# Substitutions in a nanobody against a Macrococcus glutaredoxin family protein

The starting design is a 119-residue nanobody that has no settled position on its target, a glutaredoxin family protein from Macrococcus sp. DPC7161. All structures and binding effects here are computed, so treat them as plausible estimates rather than measurements.

Target sequence: MILFTQPNCGLCVDAKIQLDLIKEELKSQSLEIEEINIQTNEDLLQQYMLRVPVLIYRDHIIQEGNIDFVTVLDKLKSLT

Starting nanobody: QVKLQESGGGLVQPGESLTLSCAVSVRFFKIIMLGWYRQAPGKQREMVASIVTKYFKMYLDSVKGRFTVSRDNTKNTVKLQMNSLKPEDTAIYYCNALARRGDEYNDYWGQGTQVTVSS

The predicted pose of the binder on its target:
Amino acid sequence: MILFTQPNCGLCVDAKIQLDLIKEELKSQSLEIEEINIQTNEDLLQQYMLRVPVLIYRDHIIQEGNIDFVTVLDKLKSLT
Amino acid sequence: QVKLQESGGGLVQPGESLTLSCAVSVRFFKIIMLGWYRQAPGKQREMVASIVTKYFKMYLDSVKGRFTVSRDNTKNTVKLQMNSLKPEDTAIYYCNALARRGDEYNDYWGQGTQVTVSS
Repeated sequence: MILFTQPNCGLCVDAKIQLDLIKEELKSQSLEIEEINIQTNEDLLQQYMLRVPVLIYRDHIIQEGNIDFVTVLDKLKSLT
Repeated sequence: QVKLQESGGGLVQPGESLTLSCAVSVRFFKIIMLGWYRQAPGKQREMVASIVTKYFKMYLDSVKGRFTVSRDNTKNTVKLQMNSLKPEDTAIYYCNALARRGDEYNDYWGQGTQVTVSS
């Protein structure tokens, strides 16, 4: 999974807390999350600066802005 | 250490195709994103295509449907298939890698390969 974030982003901090809970729930599935700071690339910044945090699984945006445990788990179940 | 080497540039006629390839050599860093940028004379360098995974790709609007980026992690290569080439695609094309070591992110660039489409 990919998580787009940026520094000084309260929603991004909240998202990481939620994803820690999700990783514990799904630890038997070896779910990996790659966090990418959008400020490291101008094209990512332009596309995502108003949308972060953005959680992506394969070619699907799972959630953006507000990322919560229940919604992520439900969407992951429907895609797996 | 990240090293990038482009190949596949050349001179072609409008409507023809080229495939650019970039050999990636990496040590101590994780490659986060690979991409192709281009710079025409008198213009700023612009992103043409970028790839994070086979599922996550970005393209410049003017090349969508004509160009395809792909990544082979087993061979550490990134390719740009360029179809239906136009004179406005004439530029030096650069391979780029965004690489991470811990919390440090760095951009790495190849030497560039010239693509010329006859007008």

Residues are numbered sequentially along each chain, not by an antibody scheme. Every substitution is in the binder, whose recognition loops are CDR1, CDR2 and CDR3. Each trial builds on the current lead, the best design so far, and is compared with it.

## Trial 1: Y55→P

Y55→P in CDR2 gives a predicted loss. Proline removes an aromatic ring and constrains the backbone, but neither design docks reliably, so contacts cannot explain the result. The starting design remains the current lead.

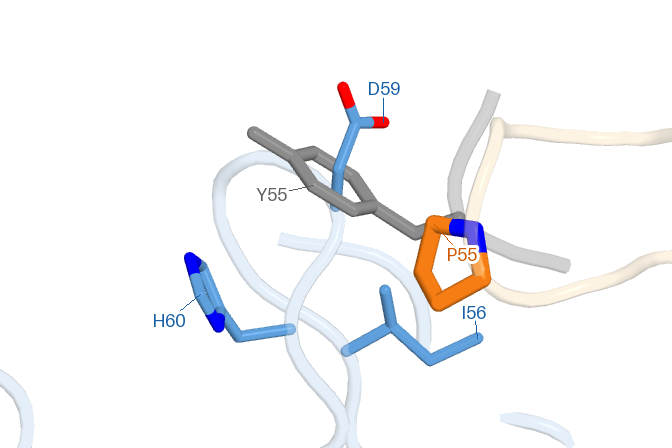
Y55→P near target I56, D59 and H60, with the old binder laid onto the new pose, the old side chain gray, the new one orange and target residues blue. Dashes in these pictures mark polar contacts in a single prediction; the discussion ignores those that don't recur across predictions.

## Trial 2: Y55→L

Y55→L also brings a predicted loss. Leucine is hydrophobic and leaves the backbone freer than proline does, so backbone restriction is unlikely to explain both results. The binder's placement is still uncertain, and Y55 stays.

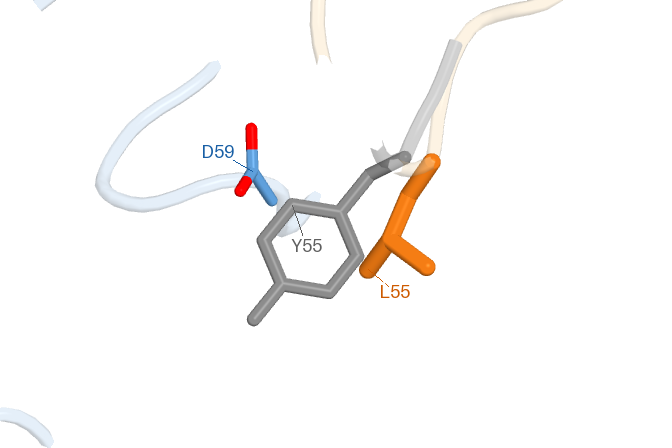
Y55→L near target D59, with the old binder laid onto the new pose.

## Trial 3: M33→Q and L98→H

Together, M33→Q in CDR1 and L98→H in CDR3 produce a predicted loss. Both make a hydrophobic position more polar. There is no dependable pose to inspect and no way to separate their effects, and neither is kept.

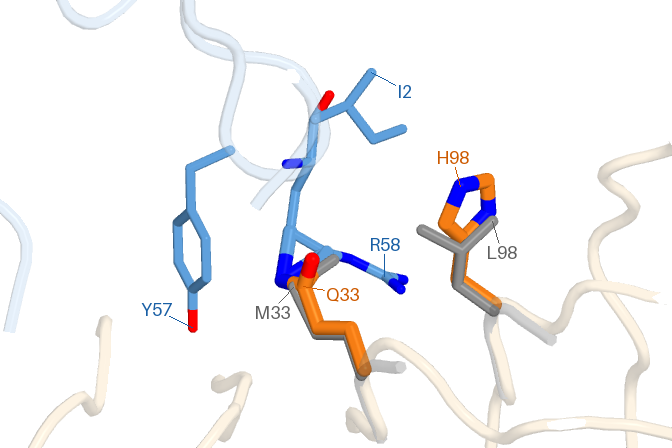
M33→Q and L98→H with target I2, Y57 and R58, the old binder laid onto the new pose.

## Trial 4: I32→V and F56→Y

Pairing I32→V in CDR1 with F56→Y in CDR2 yields a predicted gain. The binder now takes a defined position. V32, one carbon smaller than isoleucine, rests against target E34. Y56 lies against target I2, F4, Y48 and I56, and forms a hydrogen bond to Y48.

Tyrosine plausibly suits this patch because its ring covers hydrophobic side chains while its hydroxyl offers a polar partner. The trial cannot divide the credit, however. Both substitutions enter the current lead.

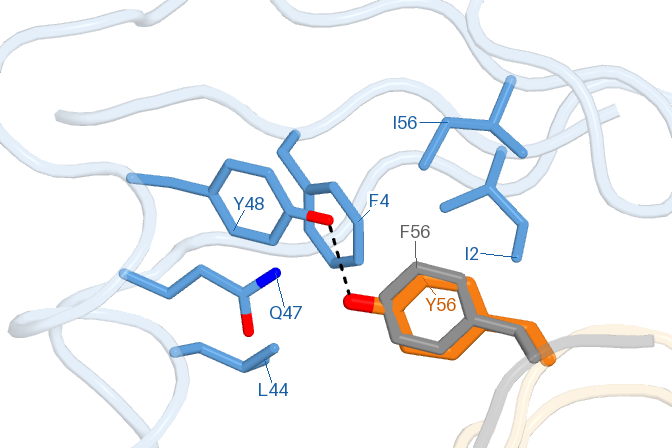
F56→Y among target I2, F4, L44, Q47, Y48 and I56.

## Trial 5: Y105→L

Y105→L in CDR3 causes a large predicted loss. In the current lead, Y105 hydrogen-bonds to the backbone of target E35 and leans on target N37 and T40. With leucine, the binder can no longer be placed reliably. Leucine has neither the flat ring nor the hydroxyl, and either could matter on this polar stretch.

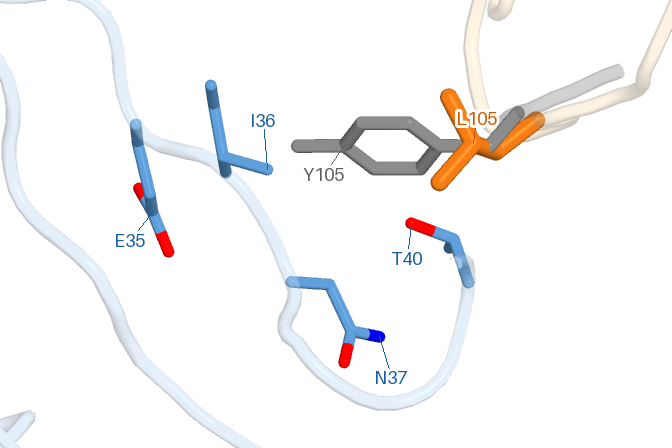
Y105→L near target E35, I36, N37 and T40, with the variant laid onto the earlier pose.

## Trial 6: Y56→M and Y105→G

Combining Y56→M with Y105→G leads to a large predicted loss. The pose again becomes uncertain. Methionine cannot reproduce tyrosine's ring and hydroxyl beside target F4 and Y48, and glycine leaves no side chain to meet target N37 and T40. Because changing position 105 alone can unsettle the complex, this says little about methionine itself. Both tyrosines stay.

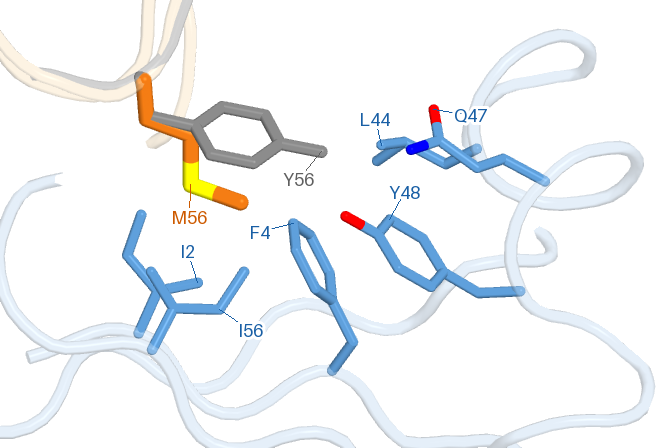
Y56→M near target I2, F4, Y48 and I56, with the variant laid onto the earlier pose.

## Trial 7: K57→R

K57→R in CDR2 delivers a large predicted gain. Lysine has no consistent partner, whereas R57 makes a salt bridge and a backbone hydrogen bond with target D59. Both side chains are positive, so the difference probably lies in geometry: arginine reaches farther, and its flat guanidinium group pairs well with a carboxylate.

The wider interface adjusts too. Binder framework residue Y37 now touches and hydrogen-bonds to target D43, and binder V52 moves from target I36 to F4. Binder K30 and Y56 lose their packing against target E34 and I2, respectively. R57 joins the current lead.

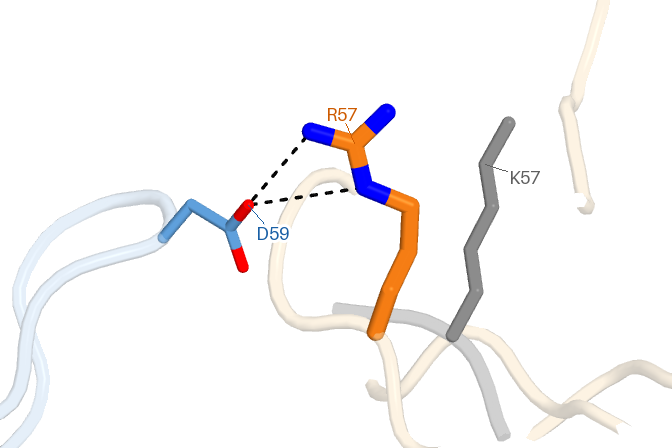
K57→R beside target D59.

## Trial 8: Y56→F

Reverting with Y56→F is a predicted loss. Phenylalanine keeps the contacts with target F4, I56, D59 and I61, but loses both the packing and the hydrogen bond with target Y48. Only a hydroxyl separates the two side chains, so this trial isolates its value and suggests that it contributes to the gain in trial 4.

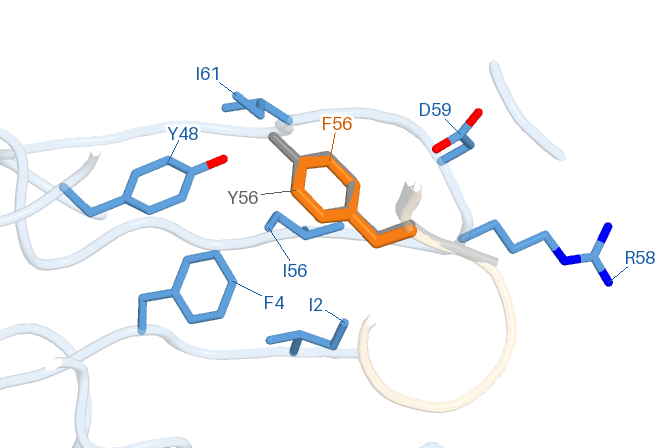
Y56→F among target F4, Y48, I56, D59 and I61.

## Trial 9: R100→L

R100→L in CDR3 leaves predicted binding essentially unchanged. The salt bridge to target E34 disappears, and leucine finds no lasting contact in its place. Salt bridges vary in worth, and this one may barely repay the cost of taking its charges out of water. The current lead keeps R100.

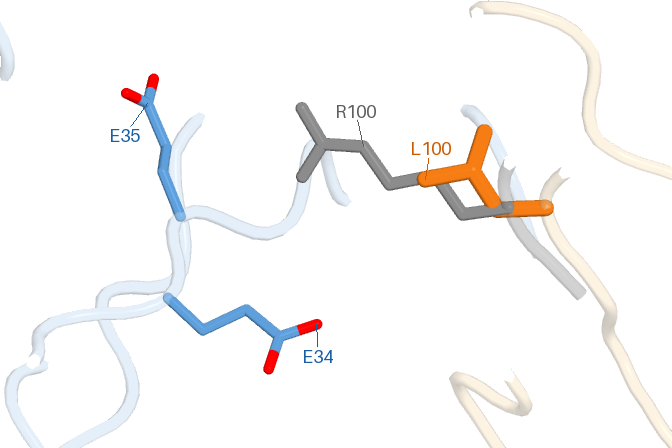
R100→L near target E34 and E35.

## Trial 10: Y55→F and R57→K

Y55→F with R57→K results in a large predicted loss. F55 still rests on target R58, as tyrosine does, but K57 gives up the bonds to target D59. Binder V52 shifts back from target F4 to I36, and binder Y37 stops packing against target D43.

This largely reverses trial 7, making the missing arginine the likely cause, although a cost from Y55→F cannot be excluded. Neither substitution is kept.

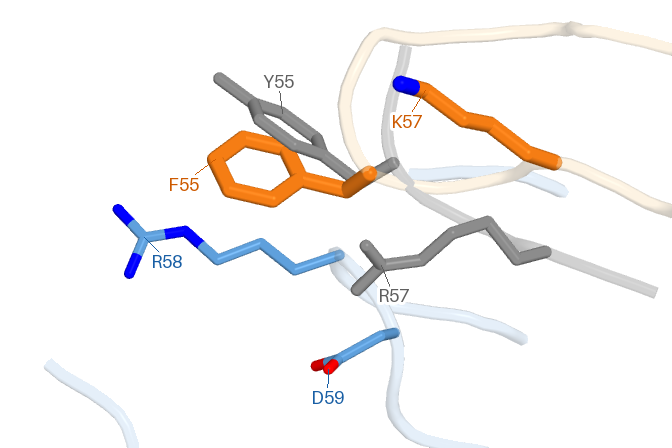
Y55→F and R57→K beside target R58 and D59.

## Trial 11: Y56→L and R100→I

Y56→L and R100→I together give a predicted loss. L56 touches target I2, F4 and I56, but not Y48, D59 or I61, and binder M58 also parts from target Y48. I100 drops the salt bridge to target E34. That bridge appears dispensable in trial 9, so suspicion falls on position 56, though neither substitution is tested alone.

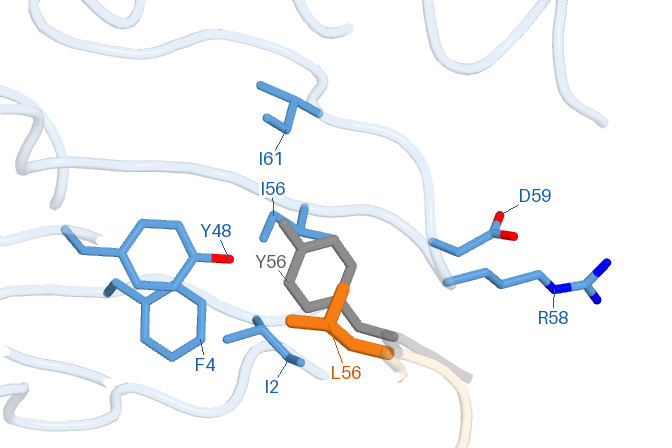
Y56→L among target I2, F4, Y48, I56, D59 and I61.

## Trial 12: Y56→G

With Y56→G, the predicted loss is large. The side chain that spans target F4, Y48, I56, D59 and I61 is gone, and the binder has no clear docking position. This suggests that Y56 anchors the interface, though glycine may also loosen CDR2.

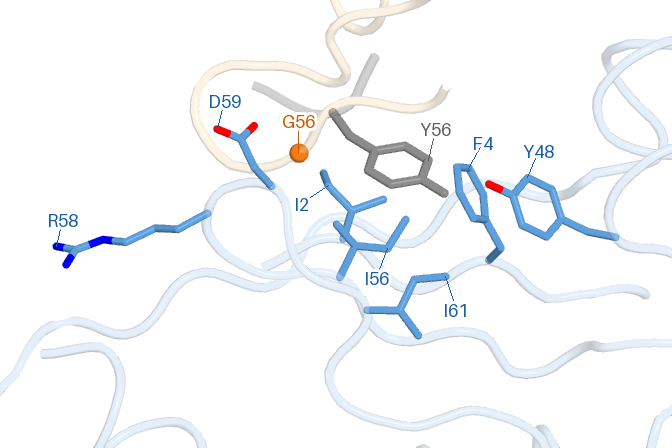
Y56→G with target F4, Y48, I56, D59 and I61.

## Trial 13: Y105→Q

Y105→Q incurs a large predicted loss. In the current lead, Y105 now simply lies against target T40. Glutamine hydrogen-bonds to T40 and to the backbone of target N37, and packs against N37 as well.

These local contacts do not explain the loss. Elsewhere, binder K30 and V32 pick up target E34, while binder V52 leaves target F4 and binder T53 leaves E34. The ring may help maintain a better overall fit, which would agree with the leucine result. Y105 stays.

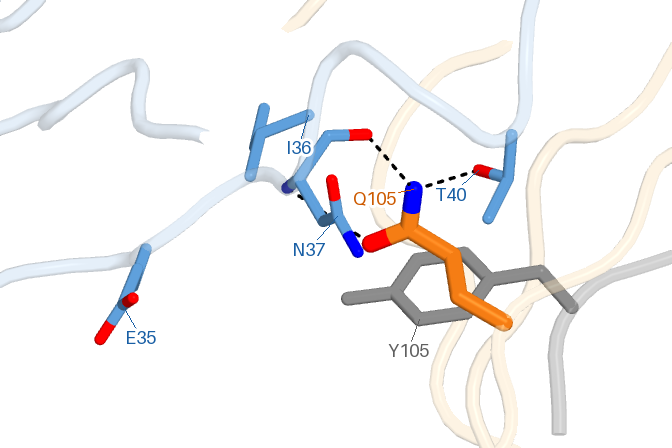
Y105→Q near target E35, I36, N37 and T40.

## Trial 14: Y56→P

A large predicted loss follows Y56→P. The binder no longer settles on the target. Proline's small ring cannot replace tyrosine's reach across the hydrophobic patch or its hydrogen bond to target Y48, and it may distort the loop.

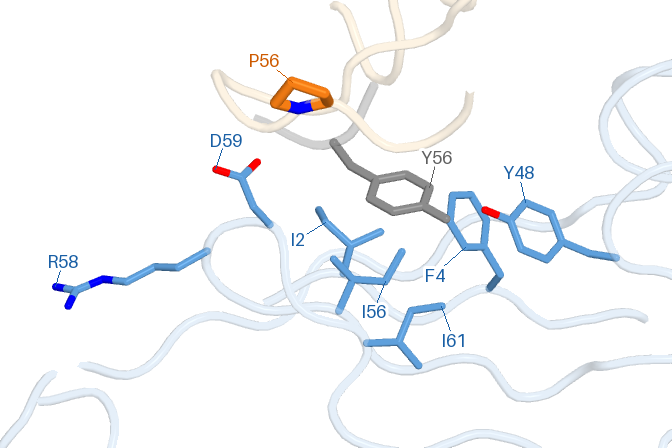
Y56→P with target F4, Y48, I56, D59 and I61.

## Trial 15: Y56→W

Y56→W also comes out as a large predicted loss. Tryptophan contacts target I2, F4, I56, D59 and I61 and still hydrogen-bonds to target Y48, so those features alone are insufficient. Packing against Y48 is lost, as are the contacts of binder V52 with target F4 and binder T53 with target E34. The bulkier ring may disturb the surrounding fit, and Y56 is retained.

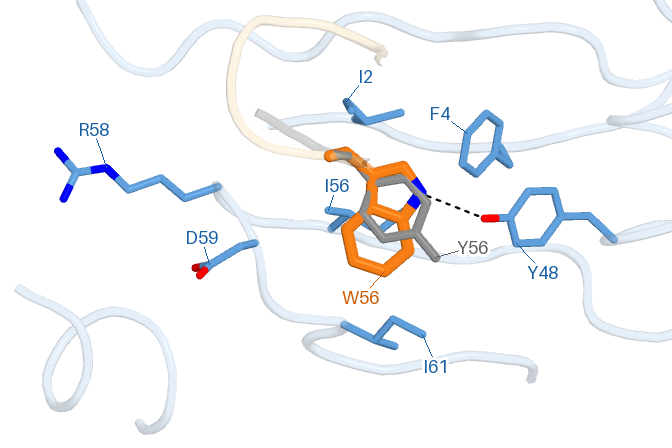
Y56→W among target I2, F4, Y48, I56, D59 and I61.

## Trial 16: M33→I

M33→I in CDR1 registers a predicted loss. Both side chains touch target N41 and L44, so the contacts offer no explanation. Flexible, unbranched methionine may fit this surface more easily than isoleucine, which branches next to the backbone. M33 stays.

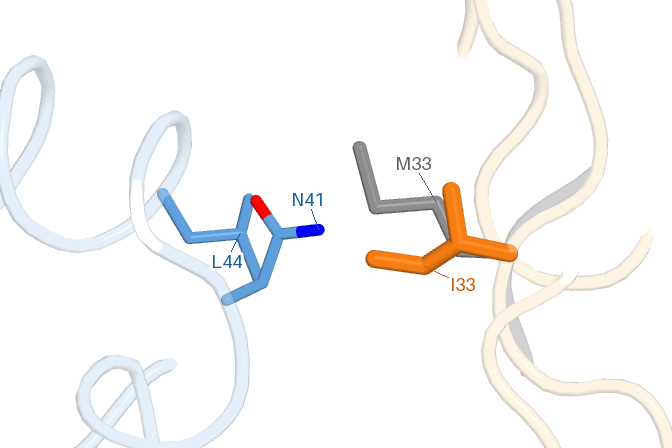
M33→I beside target N41 and L44.

## Trial 17: L98→F

L98→F in CDR3 brings a predicted gain. Leucine only grazes target T40 and N41, whereas phenylalanine sits against both, probably because its larger ring fills the gap. The gain comes even though binder M33 leaves target N41, and binder T53 and R100 both let go of target E34. F98 is carried into the current lead.

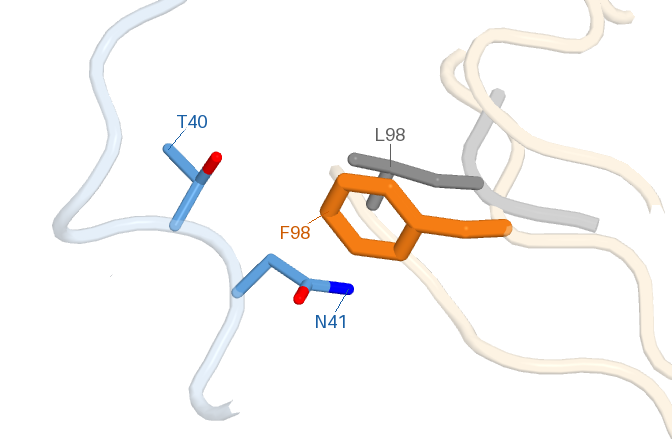
L98→F beside target T40 and N41.

## Trial 18: T53→F and F98→S

T53→F in CDR2 combined with F98→S gives a predicted loss. F53 keeps threonine's contact with target I2 and extends to target E34 and I36, while the small S98 loses hold of target T40 and N41. Binder M33 regains target N41, and the salt bridge from binder R100 to target E34 returns.

Losing the F98 ring is a plausible cause given trial 17, but the separate effect of F53 is unknown. Neither substitution is kept.

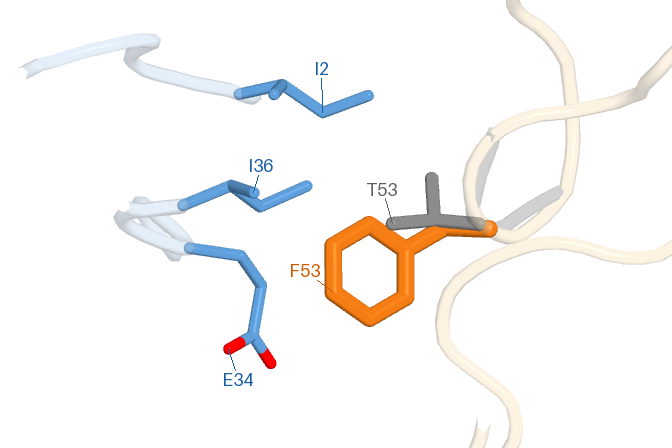
T53→F near target I2, E34 and I36.

## The final design: I32→V, F56→Y, K57→R and L98→F

The best design overall is the one from trial 17. It shows a large predicted gain over the start, and its interface is modelled with confidence.

Final nanobody: QVKLQESGGGLVQPGESLTLSCAVSVRFFKIVMLGWYRQAPGKQREMVASIVTKYYRMYLDSVKGRFTVSRDNTKNTVKLQMNSLKPEDTAIYYCNAFARRGDEYNDYWGQGTQVTVSS

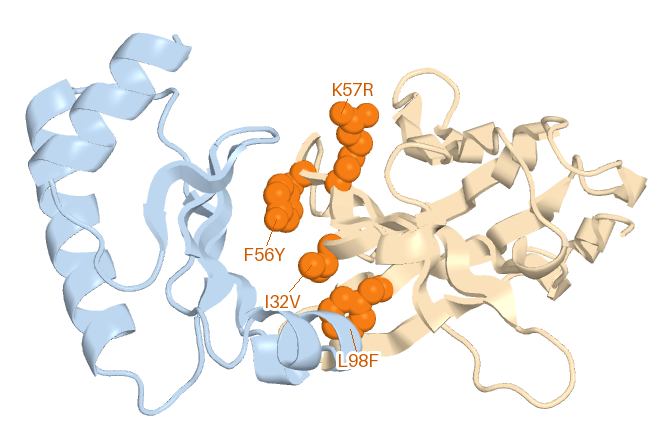
The whole final complex, with the target pale blue, the binder pale orange and the side chains that differ from the start as orange spheres.

## What this target wants from a binder

The predictions favor an interface centered on CDR2. Binder position 56 does best with tyrosine, which covers target F4, I56, D59 and I61 and hydrogen-bonds to target Y48. Position 57 calls for arginine to engage target D59. Around them, binder V52 and T53 meet target I2, Y55 rests on target R58, and M58 lies against target L44, Q47 and Y48.

At target T40 and N41, the predictions favor aromatic side chains from CDR3: phenylalanine at 98 and tyrosine at 105. In CDR1, methionine is preferred to isoleucine at 33, beside target L44. V32 touches target I36, though its own contribution is untested.

The predictions argue against removing the hydroxyl or ring at 56 or enlarging it to tryptophan. They also disfavor lysine at 57, leucine or glutamine at 105 and, at least in the starting design, proline or leucine at 55. A salt bridge from position 100 appears optional, and extra hydrogen bonds at 105 do not make up for losing its tyrosine.